Side-chain changes in an antibody Fv modelled against a Herbaspirillum transmembrane protein

Target, possibly a single domain of the protein: MKPSRLFIHPTLPERKVRHGFNWGALTLSTLWAFSEELLPQAGRLFAAEVAAKLLCTFDSPVTWSLALMLTLAKALYCGWRGNDWIVQSLTAKGYRLV

Starting Fv: VH: EVQLQESGAELMKPGASVKISCKATGYTFDTFGIEWIKQRPGHSLEWIGEIITDPGIVYYNEKVKGKVTFTADASSNTAYMQLSSLTSEDSAVYYCARETKDNIYWGQGTTLTVSS VL: DIELTQSPATLSVTPGDSVSLSCRASQSVRNFLHWYQQKSHESPRLLIKYVSTLASGIPSRFSGSGSGTDFTLSINSVETEDFGVYFCQQLYKYPGTFGGGTKLDIK

Backbone model:
């Protein structure tokens, strides 16, 4: 297992960011993004959730299948990109990788 | 102890491209951030940019965007900076730097000379 | 870009003197300021991290103070090995800009 990446800040607590897949981001998606203060990503995820819900309002197997695929793609995307988004957010806040 | 070894001095013609390396030792290679700094003779230090190897994020100074490309090779613990379309303004010493909790370590510098 | 203005440009002193070097930022950089020393034909060396924290291996005669826009590097009882150029760098916003430098010369 690779060691976590350590980010330091002169006035804020240290943060550790794991490598690889973020299981919390996979399972909690938009809530996870808000909890991590990833507001641009949270907005995009919320829009995808709205789109999936709108697809579900059509009474069709095709639109239900599209809604499912969108939801699964969103969750996988969050899981794969989640830790990278945290790193980008930390560097924007003045954290430095050590 | 972290040590940064840069590639040797380069003499290049205008319009060519060059790739400067910065090898890190004394550190686990899985993830590192390398900053690149330029110093022209008689001038101050100029921040060029930074690469964070995992997730492969690069930050460039707007003034050098399009001239500079950062890459890294995890298997060799080496970061690279490629400069393209060289001009006499690119003649400088180029440093790489690595931050740790207690210090910031610098490479020895790579002198680049661009002349016709 | 955040501009850093260092003053004086050159400072001539006798070993044993105490000196202060100034770095002024064009906008607040909070505590995100480092001080470096560069001797002739050498790489820069970190002296002070985040305004006032000495880097490992740096003698206690060096100290830093300030916040926001005005920062000072102080050298108590300058030694012959301290002559060179001193730079400040802000890391509050990209790009992490450097000051123009202050050259510390022997009188």
């Amino acid at each position: 297992m690779k060691p976590s990446r350590l980010f330091i800040h002169p006035t804020l607590p240290e943060r550790k960011v794991r490598h690889g897949f973020n299981w919390g981001a996979l399972t909690l998606s938009t809530l996870w993004a808000f909890s991590e203060e990833l507001l641009p990503q949270a907005g995009r995820l919320f829009a995808a959730e709205v789109a999936a819900k709108l697809l579900c309002t059509f009474d069709s197997p095709v639109t239900w299948s599209l809604a499912l695929m969108l939801t699964l793609a969103k969750a996988l995307y969050c899981g794969w990109r989640g830790n990278d988004w945290i790193v980008q957010s930390l560097t924007a806040k003045g954290y430095r990788l050590v | 102890e972290v040590q940064l070894q840069e590639s040797g001095a380069e003499l290049m013609k205008p319009g060519a491209s060059v790739k400067i390396s910065c090898k890190a030792t004394g550190y686990t290679f899985d993830t590192f951030g390398i900053e690149w700094i330029k110093q022209r003779p008689g001038h101050s230090l100029e921040w060029i940019g930074e690469i964070i190897t995992d997730p492969g994020i690069v930050y460039y100074n707007e003034k050098v965007k399009g001239k500079v490309t950062f890459t890294a090779d995890a298997s060799s613990n080496t970061a690279y900076m490629q400069l393209s379309s060289l001009t006499s303004e690119d003649s400088a010493v180029y440093y790489c730097a690595r931050e740790t909790k207690d210090n910031i370590y610098w490479g020895q510098g790579t002198t680049l000379t661009v002349s016709s | 870009d955040i501009e850093l203005t260092q003053s004086p440009a050159t400072l001539s002193v006798t070993p044993g003197d105490s000196v202060s070097l100034s770095c002024r930022a064009s906008q607040s950089v909070r505590n995100f300021l480092h001080w470096y020393q560069q001797k002739s034909h050498e790489s820069p060396r970190l002296l002070i991290k985040y305004v006032s924290t000495l880097a490992s291996g740096i003698p206690s005669r060096f100290s830093g103070s300030g916040s926001g826009t005005d920062f000072t590097l102080s050298i108590n009882s300058v030694e012959t090995e301290d002559f060179g150029v001193y730079f400040c760098q802000q890391l509050y916003k990209y790009p992490g800009t450097f000051g123009g430098g202050t050259k510390l010369d022997i009188k």

The site comprised the target's N-terminal stretch from Lys2 to His19, a helical face from Asp84 to Thr91, and the tail from Gly94 to Val98. Antibody residues are marked heavy or light and numbered sequentially along each chain. However plausible they appear, all structures and binding effects here were computed, not measured. Each round was compared with the parent sequence, the best design up to that point.

In round 1, heavy p.Thr31Ser + light p.Leu91Met + light p.Tyr94Arg ranked higher and became the parent sequence. The starting Fv had no reliable placement on the target. Now heavy Ser31 lay against target Arg5, light Met91 grazed target Arg96, and light Arg94 hydrogen-bonded to the backbone of target Thr91, despite sitting near the like charge of Arg96. The three contributions could not be separated.

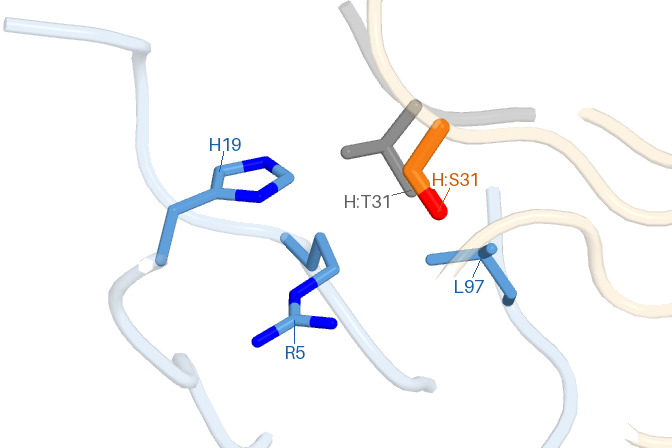
Heavy p.Thr31Ser is shown with the old side chain in gray, the new in orange, and target Arg5, His19 and Leu97 in blue. Throughout, dashed lines are the polar contacts of just the one model drawn; the text counts only contacts that most of the models share.

Round 2 combined light p.Arg30Gly + p.Phe32Lys + p.Tyr50Phe + p.Met91Asn, and predicted affinity fell. The variant could not be placed with confidence. In the parent, light Phe32 had rested against target His9 and Pro10, and light Tyr50 against Pro10. Aromatic faces suit proline rings, so a flexible, charged lysine at light 32 was one plausible cause.

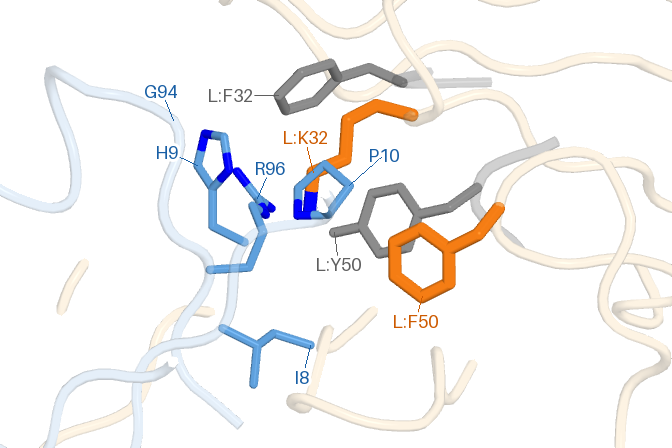
Light p.Phe32Lys + p.Tyr50Phe, laid onto the parent's pose, is shown near target Ile8, His9 and Pro10.

With heavy p.Ser31Leu + p.Glu50Ile + p.Arg98Tyr in round 3, the modelled interface deteriorated sharply, leaving no dependable pose. The changes enlarged the small residue beside target Arg5, removed the glutamate paired with target Arg96, and replaced an arginine that only brushed target Val98. Crowding at heavy 31 was possible but was not tested alone.

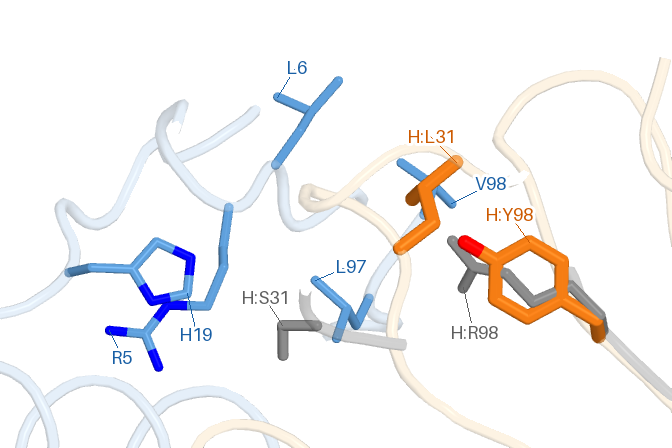
Heavy p.Ser31Leu + p.Arg98Tyr, superposed on the parent's pose, appears with target Arg5, His19 and Val98.

The round 4 variant, heavy p.Asp30Gly + p.Glu35Ala + p.Lys101Asp + light p.Tyr50Asn, was predicted to bind more weakly. Heavy 30 left target Lys2 and light 50 left target Pro10. Salt bridges from heavy Glu35 to target Arg96 and heavy Lys101 to target Glu14 disappeared, as did those of the unchanged heavy Glu50 and Asp54. New nonpolar contacts with target Pro3, Phe7 and Leu97 apparently did not compensate for the lost charge pairing.

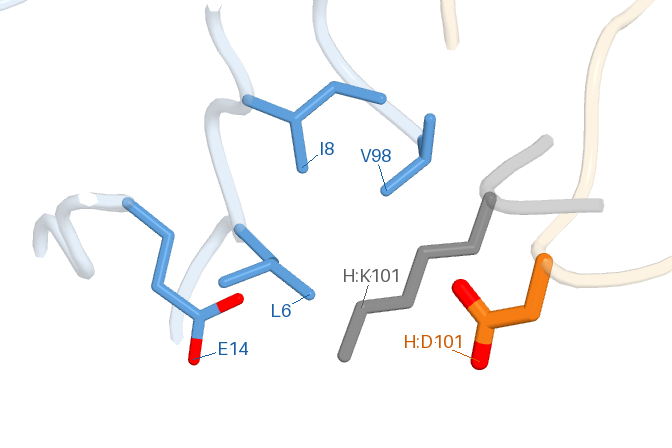
Heavy p.Lys101Asp is drawn with target Ile8, Glu14 and Val98.

Round 5 introduced heavy p.Glu50Phe + p.Tyr59Gln + p.Glu99Val + light p.Gly96Tyr; predicted affinity rose, and the changes were carried forward. Heavy Phe50 met target Thr91, while heavy 59 lost its hydrogen bond to that residue. Target Arg96 lost its salt bridges to heavy 35, 50 and 99, instead lying against heavy Val99 and, loosely, light Tyr96. Heavy Asp30 also gained a salt bridge to target Lys2. Burying clustered carboxylates is costly, so more nonpolar surroundings may have suited Arg96 better.

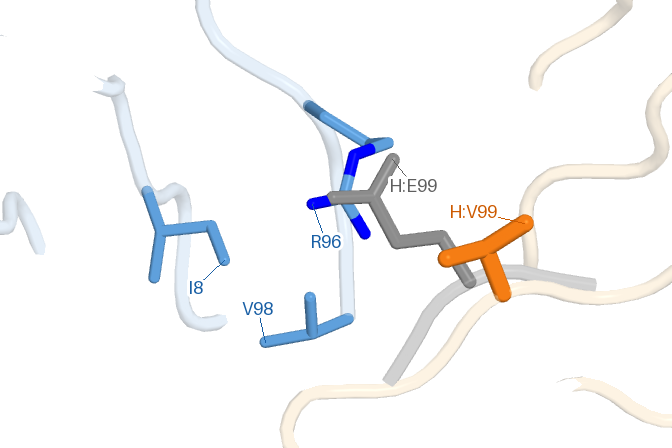
Heavy p.Glu99Val is shown beside target Ile8, Arg96 and Val98.

In round 6, light p.Tyr92Trp left predicted affinity about the same and was not retained. Either ring covered target Pro10 and Thr11, suggesting that tyrosine already supplied enough surface at this CDR-L3 position.

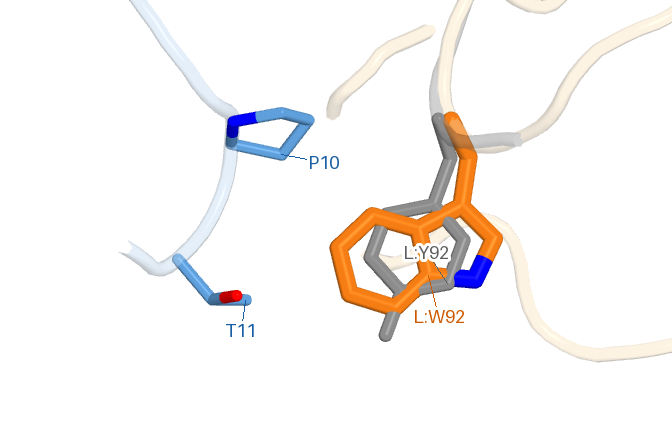
Light p.Tyr92Trp is shown with target Pro10 and Thr11.

Heavy p.Ile57Phe + light p.Tyr92Val + p.Arg94Ser, in round 7, ranked far lower. Heavy Phe57 kept target Gln88 and Thr91 but lost Val87. Light Val92 no longer reached target Pro10 or Thr11, and light Ser94 lacked the arginine's hydrogen bonds to the backbone of target Thr91 and Tyr95. These losses together probably outweighed a restored salt bridge between heavy Glu35 and target Arg96.

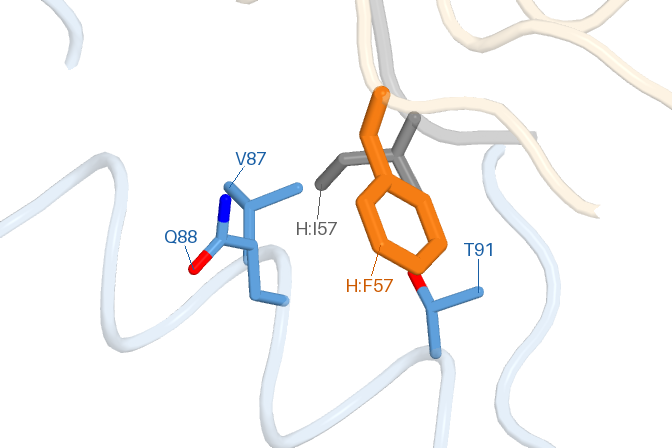
Heavy p.Ile57Phe appears with target Val87, Gln88 and Thr91.

Round 8 tested light p.Arg30Gly alone, with no appreciable change in predicted affinity, and the parent sequence stood. The arginine's contact with target Thr11 vanished and thus seemed dispensable. This also made the change an unlikely main cause of the decline in round 2.

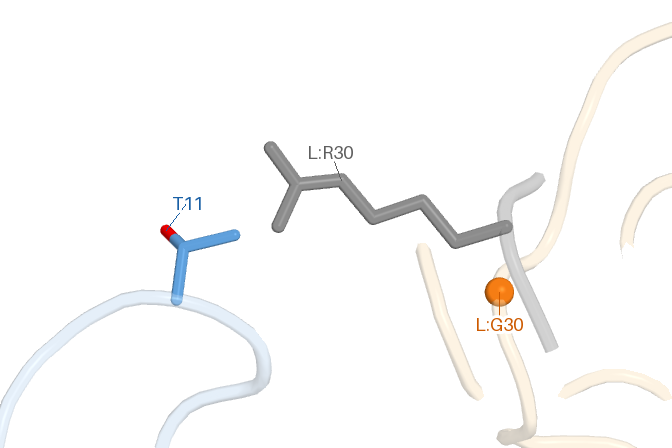
Light p.Arg30Gly is drawn beside target Thr11.

The round 9 change, heavy p.Pro55Asn, ranked level with the parent and was set aside. Asparagine met target Asp84 and Val87 more loosely than proline had, and heavy Asp54 lost a backbone hydrogen bond to target Arg5. A new hydrogen bond from heavy Ser31 to target His19 may have offset this.

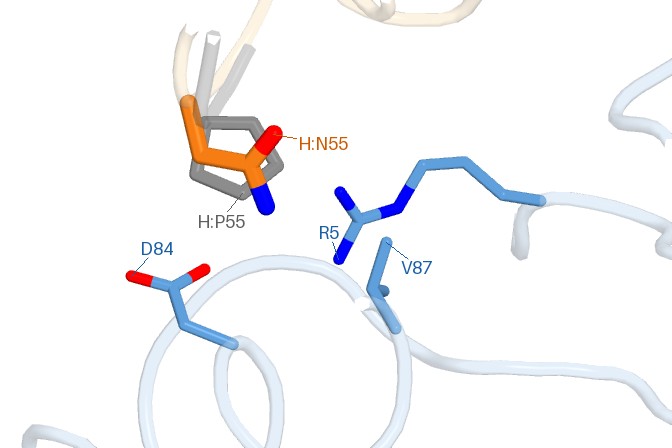
Heavy p.Pro55Asn is shown with target Arg5, Asp84 and Val87.

For light p.Arg30Leu + p.Met91Lys + p.Tyr92Met in round 10, predicted affinity was lower. Light Lys91 still touched target Arg96 but brought a positive charge close to it, a likely source of repulsion, and heavy Val99 lost contact with that arginine. Light Met92 kept target Pro10 but not Thr11, which light Leu30 only skimmed.

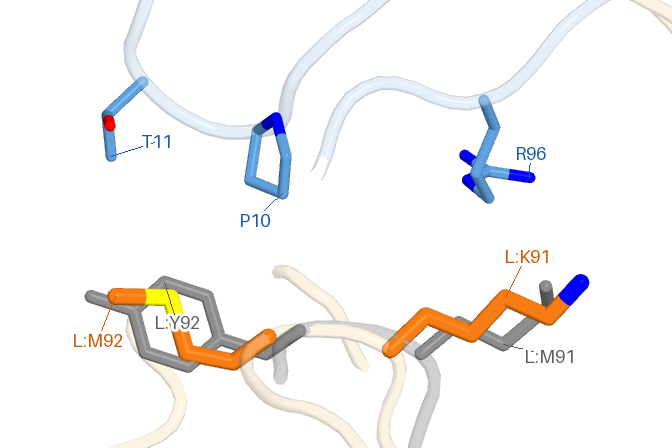
Light p.Met91Lys + p.Tyr92Met is shown with target Pro10, Thr11 and Arg96.

Round 11 brought heavy p.Ser31Asp + p.Phe32Leu + p.Ile52Glu + p.Thr100Gly, which was predicted to bind much more weakly. No credible pose remained. In the parent, heavy Ser31 had adjoined target Arg5 and heavy Ile52 had lain against target Leu97, while the other two made only marginal contacts with the target's tail. A carboxylate beside leucine seemed a poor chemical match.

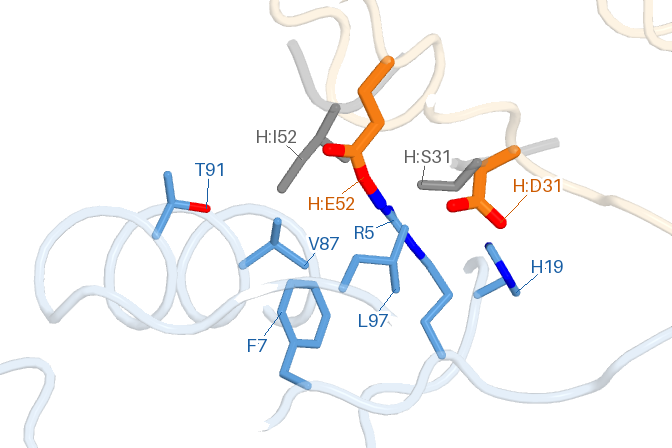
Heavy p.Ile52Glu + p.Ser31Asp is drawn with target Arg5, Phe7, Val87 and Leu97.

Round 12 isolated heavy p.Ile52Glu, and predicted affinity fell steeply. The Fv adopted a different pose, in which the glutamate hydrogen-bonded to target His19 instead of meeting Leu97. This change alone could therefore have accounted for round 11, probably because a charge was poorly tolerated against that hydrophobic surface.

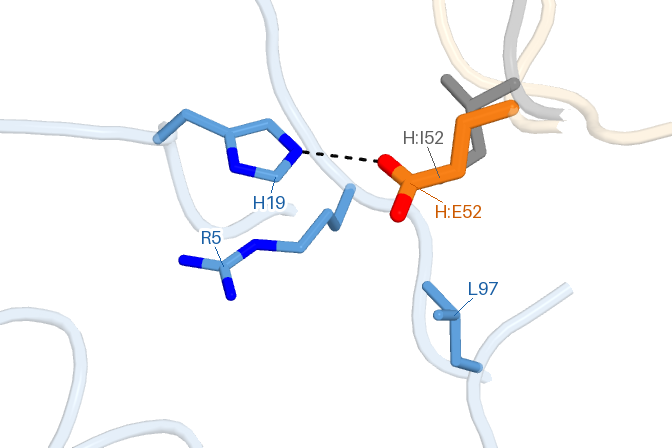
Heavy p.Ile52Glu, with the parent laid onto the new pose, appears with target Arg5, His19 and Leu97.

In round 13, heavy p.Gly33His + p.Glu35Asn + p.Pro55Phe + light p.Tyr96Glu ranked far lower, and its placement was uncertain. Large rings replaced heavy Gly33, next to target Leu97, and heavy Pro55, against target Asp84 and Val87, so crowding was plausible. The other two changes altered residues at the edge of target Arg96.

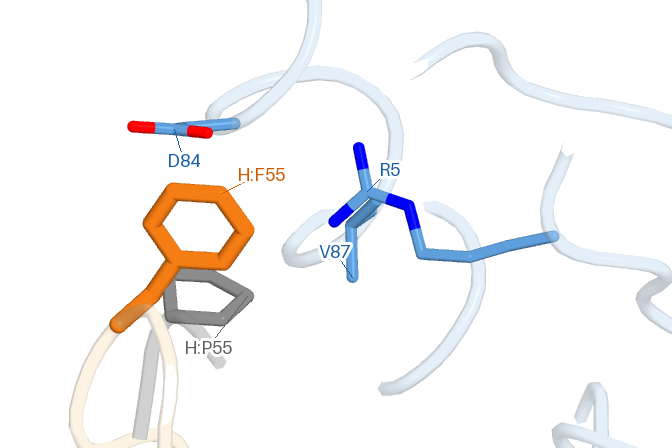
Heavy p.Pro55Phe is shown with target Arg5, Asp84 and Val87.

The reversion light p.Arg94Tyr in round 14 left predicted affinity essentially unchanged, so arginine stayed. Tyrosine gave up the backbone hydrogen bonds to target Thr91 and Tyr95 and only brushed target Gly94 to Arg96. Meanwhile heavy Thr28 reached target Lys2 and Pro3, and heavy Ser31 hydrogen-bonded to the Pro3 backbone. The arginine's bonds thus appeared inessential in this background.

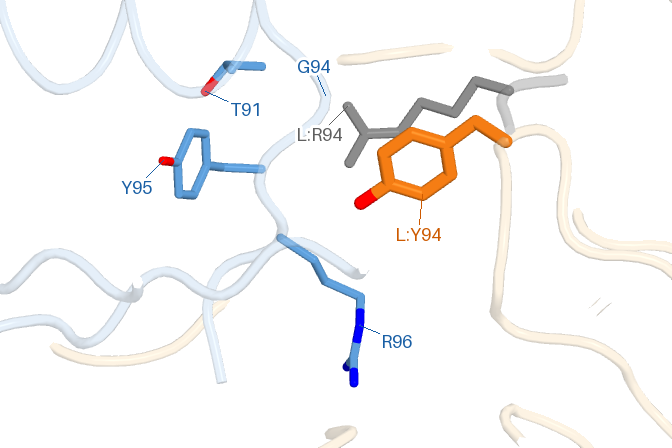
Light p.Arg94Tyr is drawn with target Thr91, Gly94, Tyr95 and Arg96.

With heavy p.Asp30Glu in round 15, the modelled interface improved, giving a new parent sequence. Both acids formed a salt bridge with target Lys2, but the longer glutamate may have let CDR-H1 settle more comfortably. Heavy Thr28 and Ser31 gained contacts at the target's N-terminus, while heavy Val99 left target Arg96. The same shifts had brought no benefit in round 14, so the contacts did not fully explain the result.

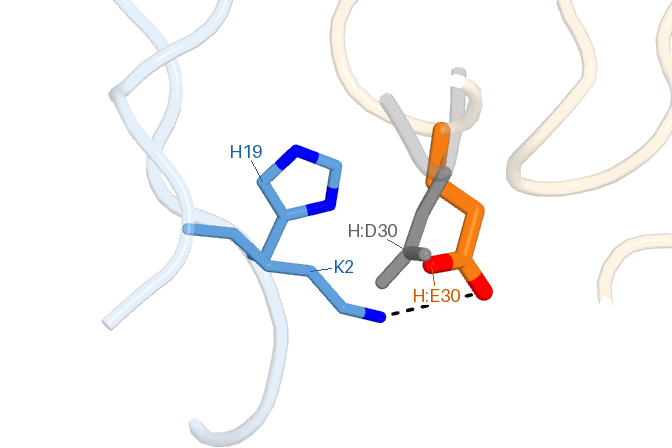
Heavy p.Asp30Glu is shown with target Lys2 and His19.

Round 16 combined heavy p.Thr28Asn + p.Ile52Arg + light p.Tyr50Arg + p.Met91Phe, and predicted affinity was much lower. The model found no reliable arrangement. Heavy Ile52 had been nestled among target Phe7, Val87 and Leu97, where arginine, like glutamate earlier, probably fitted badly. Light Arg50 also added positive charge at a position near target Arg96.

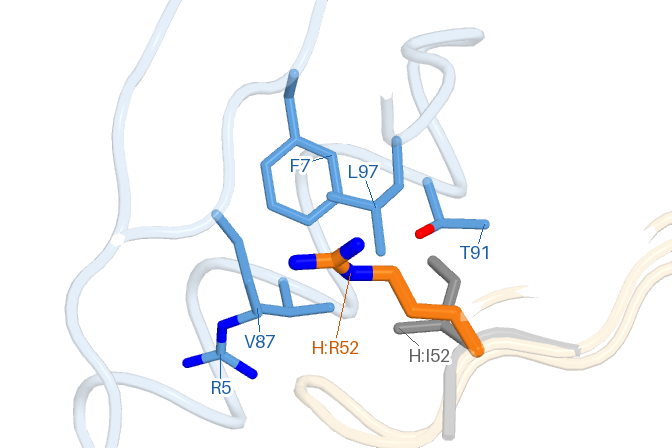
Heavy p.Ile52Arg, laid onto the parent's pose, appears among target Phe7, Val87 and Leu97.

In round 17, heavy p.Ser31Asn + p.Gly33Ile + p.Lys101Tyr + light p.Phe32His was predicted to bind far more weakly, again without a trustworthy pose. It replaced the serine hydrogen-bonded to target Pro3 and His19, the lysine paired with target Glu14, and the phenylalanine on target Pro10, and it added bulk beside target Leu97. No single cause could be assigned.

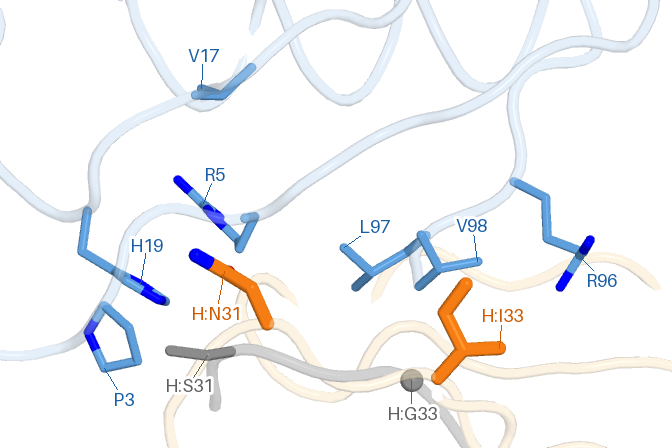
Heavy p.Ser31Asn + p.Gly33Ile, superposed on the parent's pose, is shown with target Pro3, His19 and Leu97.

Light p.Phe32Trp + p.Val51Ala + p.Met91Thr, in round 18, ranked higher and was adopted. Light Trp32 spanned target Ile8, His9 and Pro10, where phenylalanine had reached only Pro10. Light Thr91 stayed against target Arg96, which regained its contact with heavy Val99 and its salt bridge with heavy Glu35. Light 51 made no lasting contact before or after. The broader ring and the smaller neighbour of Arg96 may both have helped.

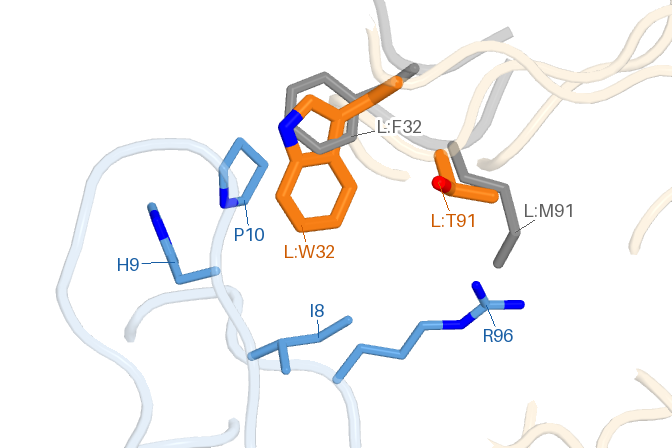
Light p.Phe32Trp + p.Met91Thr is drawn with target Ile8, His9, Pro10 and Arg96.

The round 18 design was the best overall and ranked far above the start, with moderate confidence in its predicted interface.

Final Fv: VH: EVQLQESGAELMKPGASVKISCKATGYTFESFGIEWIKQRPGHSLEWIGFIITDPGIVQYNEKVKGKVTFTADASSNTAYMQLSSLTSEDSAVYYCARVTKDNIYWGQGTTLTVSS VL: DIELTQSPATLSVTPGDSVSLSCRASQSVRNWLHWYQQKSHESPRLLIKYASTLASGIPSRFSGSGSGTDFTLSINSVETEDFGVYFCQQTYKRPYTFGGGTKLDIK

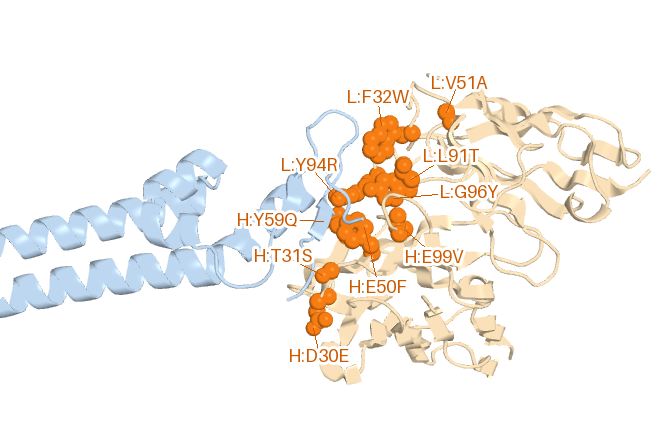
The final complex is shown with the target in pale blue, the Fv in pale orange, and side chains differing from the start as orange spheres.

Overall, the predictions favored a hydrophobic centre flanked by matched charges. The clearest requirement was a nonpolar residue such as isoleucine at heavy 52, facing target Phe7, Val87 and Leu97, with heavy Phe50 and Ile57 nearby on the target's helix. Glutamate was preferred to aspartate at heavy 30, opposite target Lys2, and the best design also paired heavy Asp54 with target Arg5 and heavy Lys101 with target Glu14. Target Arg96 appeared best served by one acid, heavy Glu35, amid uncharged residues at heavy 99 and light 91 and 96. Aromatic rings at light 32 and 92 suited the target's Pro10 loop.

Light 30, light 94 and heavy 55 each tolerated a substitution with little predicted effect. The predictions argued against charge at heavy 52 and, less firmly because the evidence came from combined changes, against bulk at heavy 31 and 33, added positive charge near target Arg96, and loss of the rings covering target Pro10.